# A Nanobody Against the Strands of an RHS Repeat Protein

A tyrosine sits on one strand of an RHS repeat domain-containing protein from Pasteurellaceae, with greasy leucines nearby. In the starting model of this nanobody design, it formed hydrogen bonds with the backbone of the binder's CDR3 loop while a proline rested against it.

The target, possibly one domain of the full protein: MFRYDKVGRLIEQRQWQMNDSGLANSQVISYQYDKNGNRTKLTLPNKDELRYLYYGSGYLSAIKYNDNLITEISRDKLHQEISRSQGV

The starting nanobody: EVQLVESGGGLVQPGGSLRLSCTTSTSLSRLIVVGWYRQAPGKQRELVASINRRGGTKYADSMKGRFTISRDNARNTVFLEMNNLTTEDTAVYYCNAVRALLTPGFDNYWGQGTQVTVSS

This is the structural model for those sequences.
Amino acid sequence: MFRYDKVGRLIEQRQWQMNDSGLANSQVISYQYDKNGNRTKLTLPNKDELRYLYYGSGYLSAIKYNDNLITEISRDKLHQEISRSQGV
Amino acid sequence: EVQLVESGGGLVQPGGSLRLSCTTSTSLSRLIVVGWYRQAPGKQRELVASINRRGGTKYADSMKGRFTISRDNARNTVFLEMNNLTTEDTAVYYCNAVRALLTPGFDNYWGQGTQVTVSS
């Protein structure tokens, strides 16, 4: 099952788990967006959250898992990626 | 693609214990969360427990105090210790792993499942 906002962006999906006998289960995934249309939050199967932080019109600068920073991206004045830090 | 291999399921009597293992084909440090889910016949797949990269855990209310999730980074393995089992714990248990993507999204990996049967 898919749900969309007023401008046609996906805000919720239900994923069915298939087995040899057919449909067995569903998982709900939800999405949120900022005013620029950038996807800012995803809800995971365990209901924890991924948050995507942007600057400008949509240049990704960080990813957070719940309240913890897991990825940080540095960019130059042309918004090109210089470096990133993520889990080691 | 990340592969997940579950093991440790089987037949156990009520009040018994089992330890499930989920071994991942990649380092656990590349996965933001690994969890165990279960599905009994005719029911929806439900969260049992999850453990994140920092060691934080989450448990379903009905499993509190009986189940313990843990991780061994050196072996790329996440464990579920299940104690004081009842027939209501009978289900297929699935390992799940999540990797965050830079294009906002996530990769969601599932194992094939391991059967746990609790009966007299």

All structures and binding effects here were computed, and only experiments could confirm them. Numbering is sequential along each chain and follows no antibody scheme.

That tyrosine was the target's Tyr52. Beyond it, CDR1 and CDR2 met target Tyr65, while the framework reached target Pro45 and Asn46. Each mutant carried replacements in the nanobody and was compared with the current lead, the best design up to that point.

## CDR3 and the hydrophobic strands

The first mutant combined G56T and V98I. Gly56 in CDR2 had no steady partner, and Val98 in CDR3 lay against target Leu44. The predicted effect was positive, and this became the current lead. Ile98 reached target Pro45 as well as Leu44, while Thr56 stayed free and framework Arg45 lost a backbone hydrogen bond. Extra hydrophobic coverage may have helped, although neither replacement was tested alone.

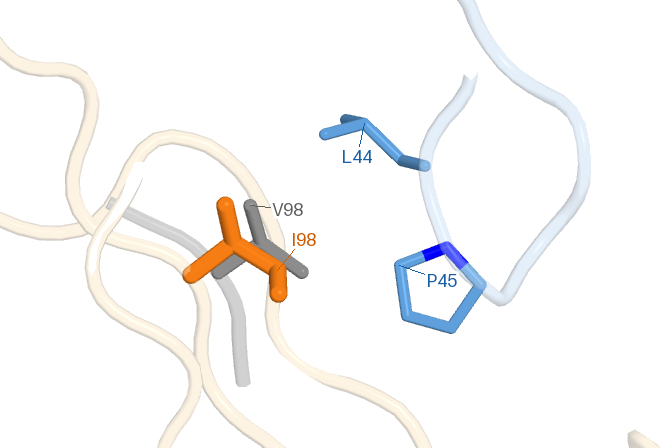
V98I beside target Leu44 and Pro45, with the old side chain gray, the new one orange and target residues blue. In every panel, a dashed line is a polar contact in that particular model; the discussion ignores those that don't recur across predictions.

Next came I32V and P104Y. Ile32 in CDR1 touched target Leu50 and Tyr65; Pro104 in CDR3 nestled against target Arg39 and Tyr52, its backbone hydrogen-bonded to the arginine. Predicted binding was far weaker. The complex could not be modelled reliably, but a bulky tyrosine may have fitted poorly where a compact proline had constrained the loop.

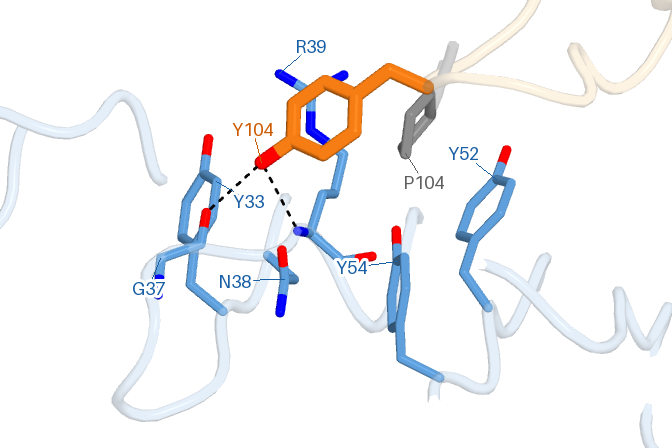
P104Y among target Arg39, Tyr52 and Tyr54.

K58F and F106Y changed two kinds of contact. Lys58 in CDR2 formed a salt bridge with target Asp48 and a hydrogen bond to the backbone of target Asn46. Phe106 in CDR3 covered target Ile29, Leu42, Leu44, Pro45 and Leu50. Predicted affinity was lower, and no dependable pose emerged. Losing the charge pair or pushing a hydroxyl into a greasy patch could each have been costly.

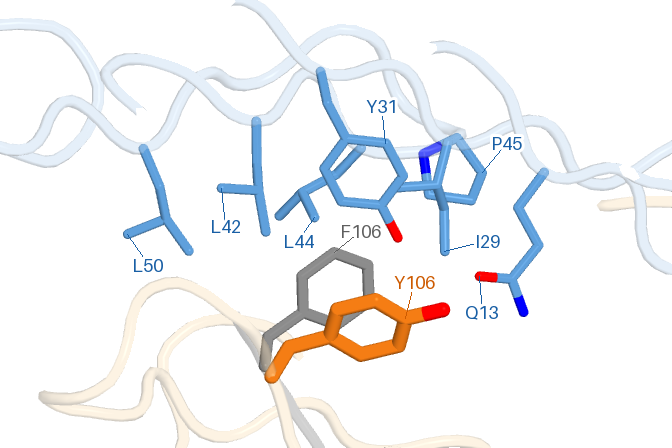
F106Y near target Ile29, Leu42, Leu44 and Leu50.

L101Y and G105L replaced the CDR3 residues whose backbones bonded to target Tyr52. The pair was predicted to impair binding. Both bonds disappeared, leaving Tyr101 grazing target Ile63 and Leu105 only brushing Tyr52. Binder Leu102 and Phe106 found new partners, but other packing was lost, suggesting that the added bulk had displaced the loop.

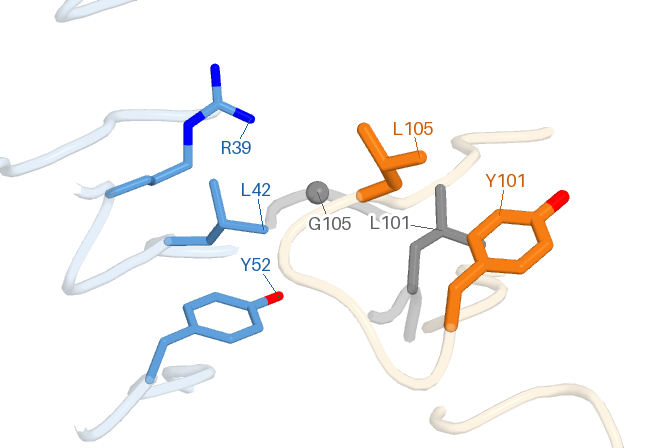
G105L and L101Y with target Arg39, Leu42 and Tyr52.

I32L, K58Q and L101I spanned all three loops, at residues contacting target Leu50 and Tyr65, Asn46 and Asp48, and Tyr52, respectively. The predicted effect was strongly negative. With the nanobody's placement uncertain, the cause stayed open, though neutral glutamine cannot reproduce lysine's salt bridge.

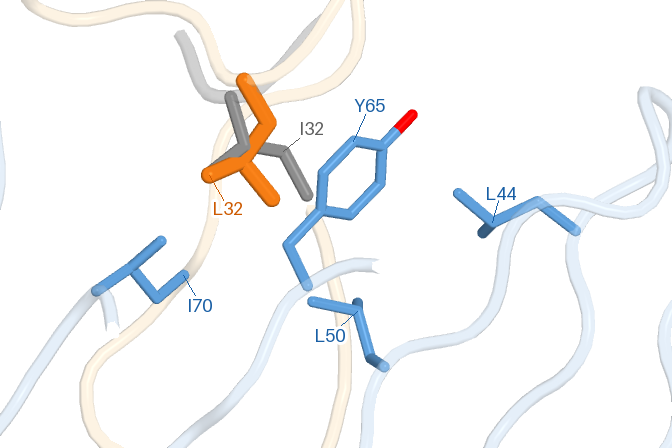
I32L beside target Leu50, Tyr65 and Ile70.

Another mutant paired I32L with P104L, altering the isoleucine against target Leu50 and Tyr65 and the proline against target Arg39 and Tyr52. Predicted affinity was much lower, with no trustworthy arrangement of the chains. Both positions remained hydrophobic, so side-chain shape or loop stiffness probably mattered.

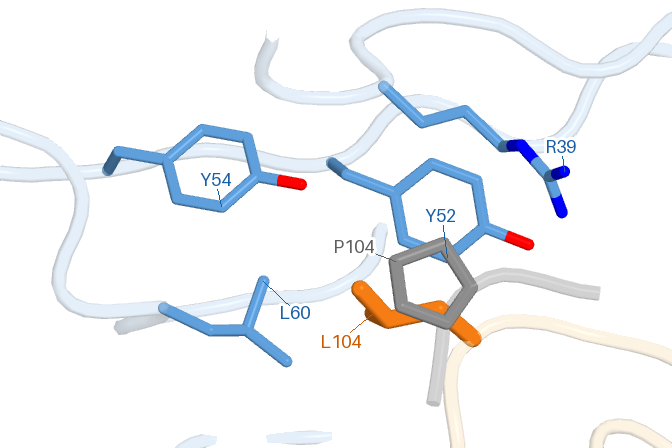
P104L near target Arg39, Tyr52, Tyr54 and Leu60.

L102Y and P104W put aromatic rings into CDR3. In the current lead, Leu102 touched target Leu60, and Pro104 still met target Arg39 and Tyr52. These replacements were predicted to impair binding severely, and the model settled on no convincing pose. Every mutant lacking Pro104 had fared badly, hinting that its ring shaped the loop, although each carried another change.

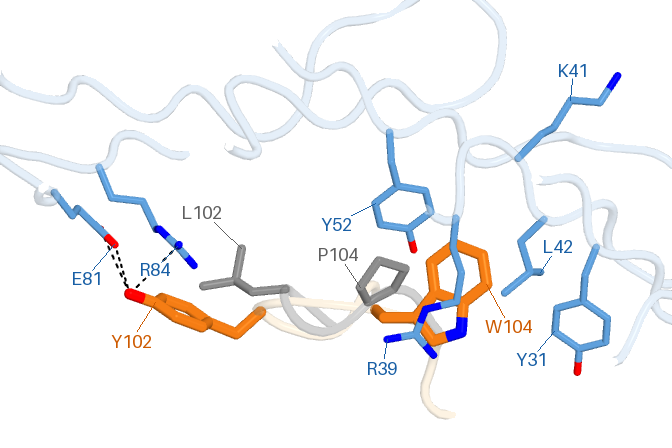
P104W and L102Y with target Arg39, Tyr52 and Arg84.

I32F enlarged the side chain facing target Leu50 and Tyr65, while K58A shortened the lysine that bonded to target Asn46 and Asp48. Modelled binding was far weaker. No contacts could be read with confidence; crowding under CDR1 and removal of the salt bridge were both plausible causes.

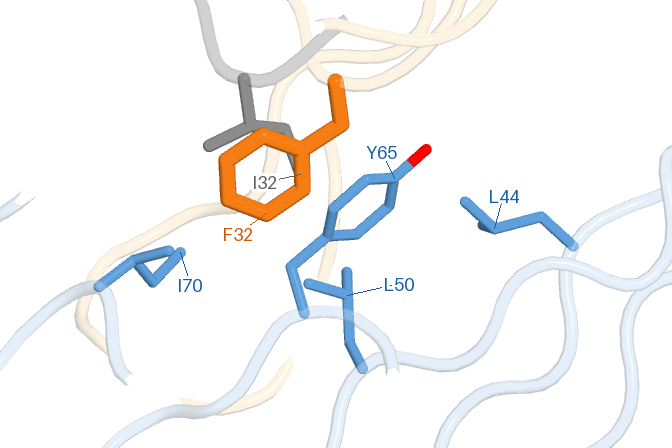
I32F beside target Leu44, Leu50, Tyr65 and Ile70.

## The rim of the hydrophobic patch

R53I came with A100V. Arg53 in CDR2 only skimmed target Ile70, Gly87 and Val88, and Ala100 in CDR3 sat against target Leu50. Predicted affinity was essentially unchanged, so neither was kept. Val100 extended to target Ile63 and Ile70, but Ile53 had no steady partner. Binder Ile32 traded target Leu50 for Ile70, and binder Val33 left target Tyr65, so gains and losses may have cancelled.

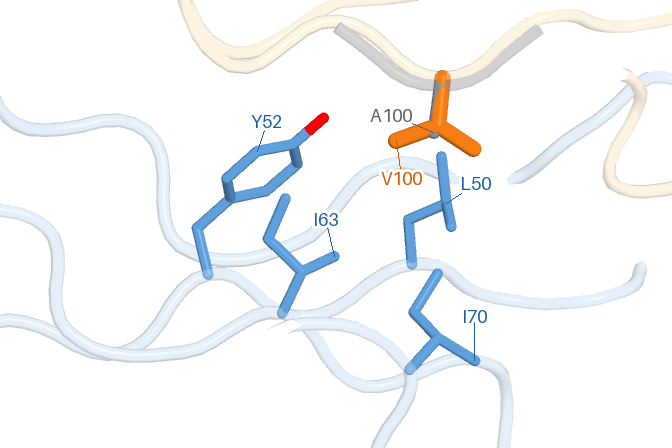
A100V among target Leu50, Ile63 and Ile70.

L102M and N108D changed a CDR3 leucine resting on target Leu60 and an asparagine just within reach of target Pro45. The predicted effect was negative. Met102 met target Arg84 through packing and a backbone hydrogen bond, and Asp108 bonded to target Gln15. Those gains apparently failed to repay what CDR3 lost: packing against target Pro45 and Leu50, and the bond from binder Leu101 to target Tyr52.

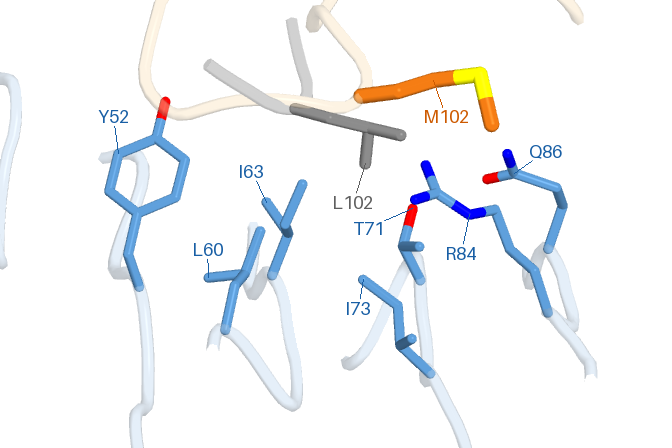
L102M near target Tyr52, Leu60 and Arg84.

I32V was then combined with R54L. Ile32 lay against target Leu50 and Tyr65, and Arg54 in CDR2 against target Asn68 and Val88. Predicted binding was weaker. Of those partners, Val32 kept only Tyr65 and Leu54 only Asn68. Contacts with target Pro45 and Asn46 also thinned, consistent with a loosening that nothing offset.

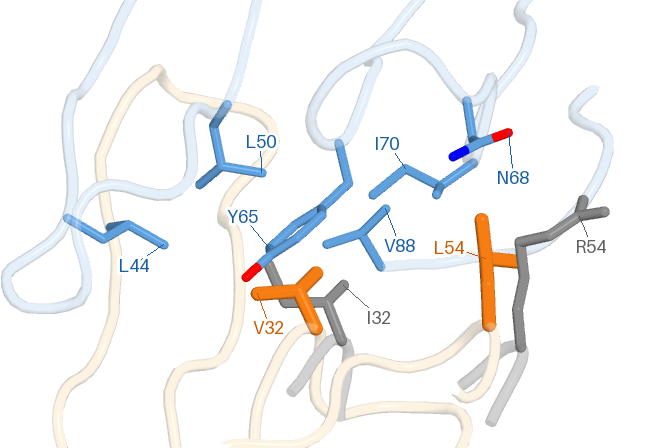
I32V and R54L with target Leu50, Tyr65, Asn68 and Val88.

V33R, R54N and N108E followed. Val33 in CDR1 touched target Tyr65, Arg54 met target Asn68 and Val88, and Asn108 brushed target Pro45. The predicted effect was about neutral, and the current lead stayed. Arg33 kept its tyrosine contact and added a salt bridge to target Asp48, Asn54 hydrogen-bonded to target Asn68, and Glu108 had no steady partner. However, binder Tyr37, Leu47 and Ser50 lost contacts with target Asn46, perhaps balancing the gains.

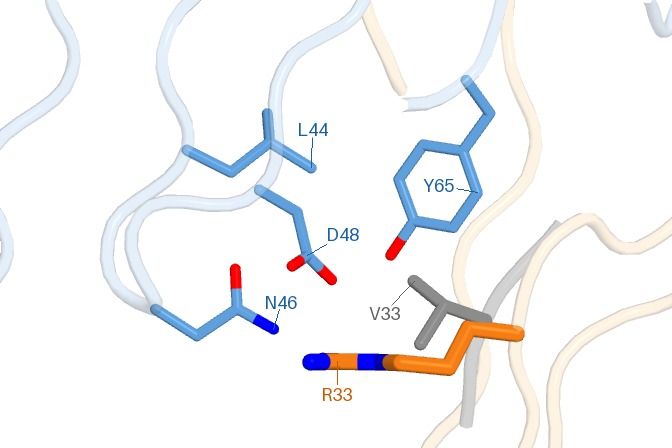
V33R beside target Asn46, Asp48 and Tyr65.

## The loops across target Tyr52, Tyr65 and Asn68

N52V, R53I and L101K altered an asparagine against target Tyr65, the arginine skimming target Ile70, and a leucine whose backbone bonded to target Tyr52. Predicted affinity was higher, and all three entered the current lead. The pose shifted: Val52 touched target Tyr65 and Asn68, Ile53 settled on target Ile70, and binder Thr56 bonded to Asn68, while several contacts with target Asn46 fell away. Lys101 kept the backbone bond. A more hydrophobic CDR2 plausibly suited this surface, although R53I had brought no gain in its earlier pairing.

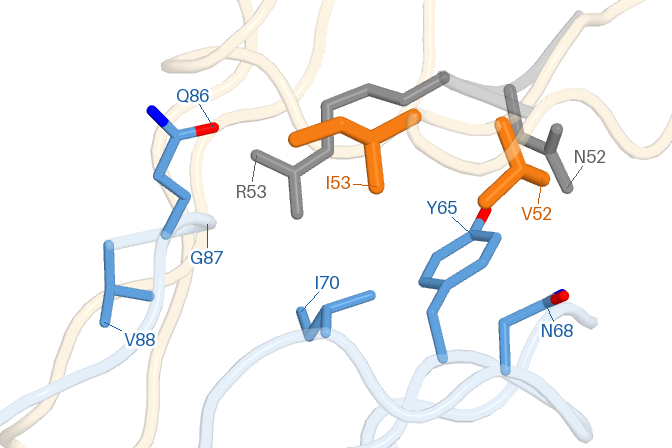
R53I and N52V with target Tyr65, Asn68 and Ile70.

In CDR3, L102R, G105V and F106L came together. Leu102 now touched target Val88, Gly105 bonded to target Tyr52, and Phe106 covered target Ile29, Leu42, Leu44 and Leu50. The predicted effect was large and negative, and the binding geometry was unresolved. Shrinking the aromatic side chain, restricting the glycine position or adding charge could each have unsettled the loop.

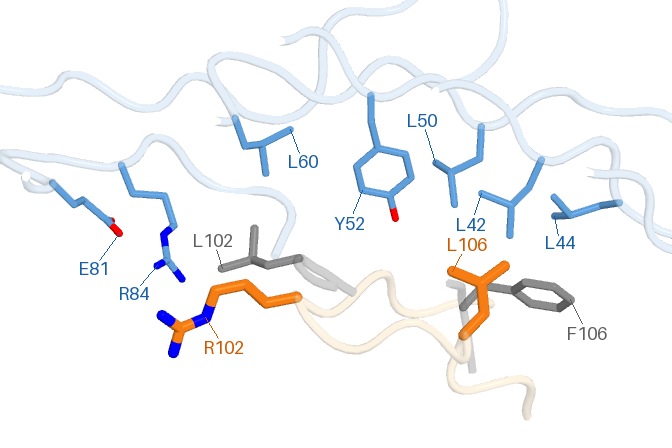
F106L and L102R laid onto the earlier design's pose, with target Leu44, Leu50, Tyr52 and Arg84.

I32A and R54N shortened two side chains. Ile32 by now contacted target Leu50, Tyr65 and Ile70, while Arg54 bonded to the backbone of target Leu69. This mutant was predicted to improve binding and became the current lead. Ala32 only grazed target Tyr65 and Ile70, and binder Asn54 and Thr56 both leaned on target Asn68. The contacts did not readily explain the gain, though smaller residues may have eased the shifted pose.

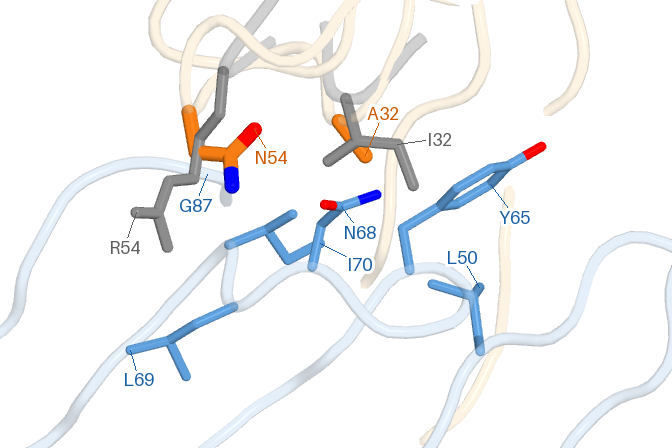
I32A and R54N near target Tyr65, Asn68, Leu69 and Ile70.

V52S and A100V changed the valine against target Tyr65 and Asn68 and the alanine against target Leu50. Predicted binding was much weaker. Ser52 hydrogen-bonded to target Asn68 but gave up the valine's packing, while Val100 again added target Ile63 and Ile70. Since A100V had appeared in a neutral mutant, suspicion fell on the serine, though that comparison involved a different lead.

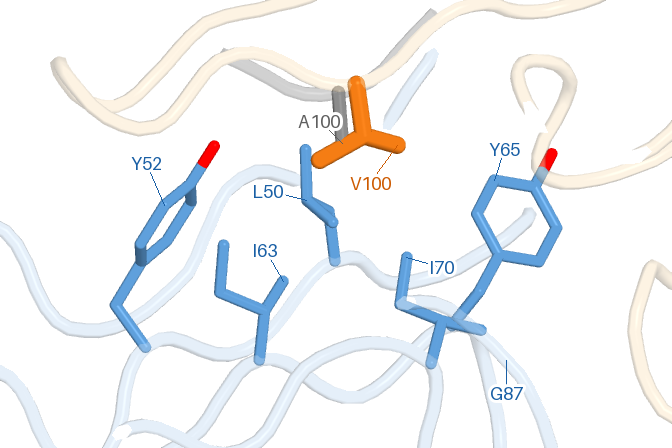
A100V with target Leu50, Ile63, Tyr65 and Ile70.

I53Y, T56R and G105S replaced an isoleucine against target Ile70 and Gln86, a threonine bonded to and resting on target Asn68, and the glycine at target Tyr52. Predicted affinity hardly moved, and none was carried forward. Tyr53 added target Gly87, while Arg56 and Ser105 preserved their predecessors' hydrogen bonds. Keeping the main interactions probably explained the tolerance.

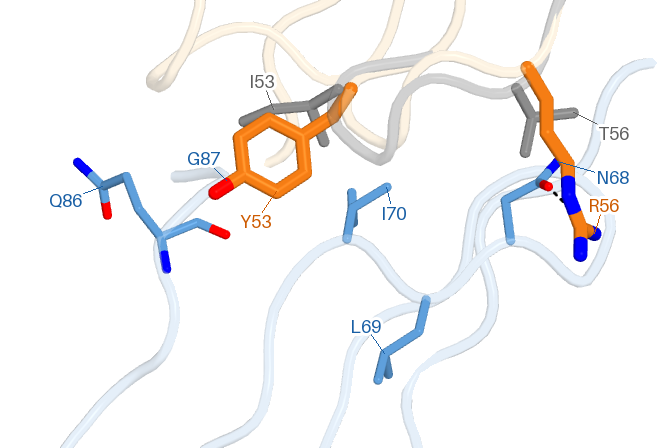
I53Y and T56R beside target Asn68, Ile70, Gln86 and Gly87.

A32M, I53V and G105V involved the alanine lightly touching target Tyr65 and Ile70, the isoleucine on target Ile70 and Gln86, and the glycine bonded to target Tyr52. The combination was predicted to impair binding greatly. Yet Met32 contacted target Leu50, Tyr65 and Ile70, Val53 met target Ile70 and Gly87, and Val105 kept the backbone bond. These contacts did not account for the drop; crowding at binder position 32 or backbone strain at 105 was possible.

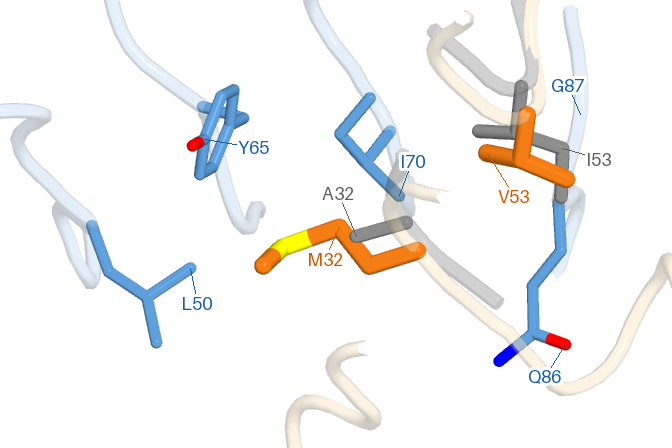
I53V and A32M among target Leu50, Tyr65, Ile70 and Gly87.

## The interface as a whole

The best design carried I32A, N52V, R53I, R54N, G56T, V98I and L101K. Its predicted binding was far stronger than the starting nanobody's, and its interface was modelled with moderate confidence.

Its sequence: EVQLVESGGGLVQPGGSLRLSCTTSTSLSRLAVVGWYRQAPGKQRELVASIVINGTTKYADSMKGRFTISRDNARNTVFLEMNNLTTEDTAVYYCNAIRAKLTPGFDNYWGQGTQVTVSS

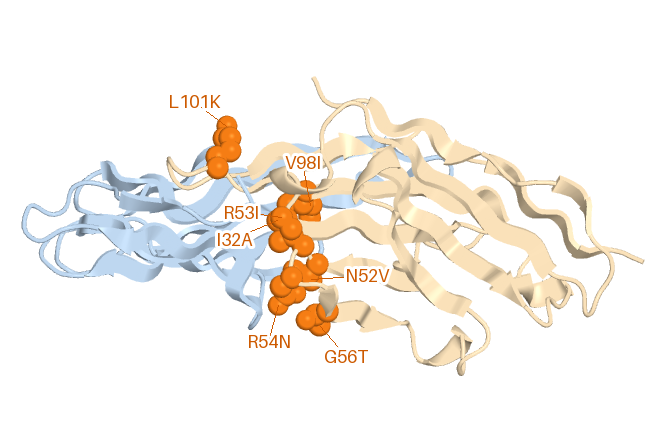
The final complex, with the target pale blue, the binder pale orange and side chains that differ from the start as orange spheres.

The predictions favored a CDR3 that held its backbone against target Tyr52 at binder positions 101 and 105. Leucine or lysine served at 101, and glycine or serine at 105. They also favored keeping Pro104 beside target Arg39, with Ile98, Ala100 and Phe106 covering the hydrophobic patch around target Leu44 and Leu50.

In CDR2, the preferred combination placed hydrophobic side chains at 52 and 53 against target Tyr65 and Ile70, small polar ones at 54 and 56 beside target Asn68, and a positive Lys58 opposite target Asp48. In that setting, a small alanine suited CDR1 position 32.

Because replacements always came in groups, these preferences remain inferences. The predictions argued against replacing binder Pro104, Phe106 or Lys58, putting branched side chains at 105, or adding bulk at 32. Extra contacts alone were a poor guide, since several mutants gained them without any rise in predicted affinity.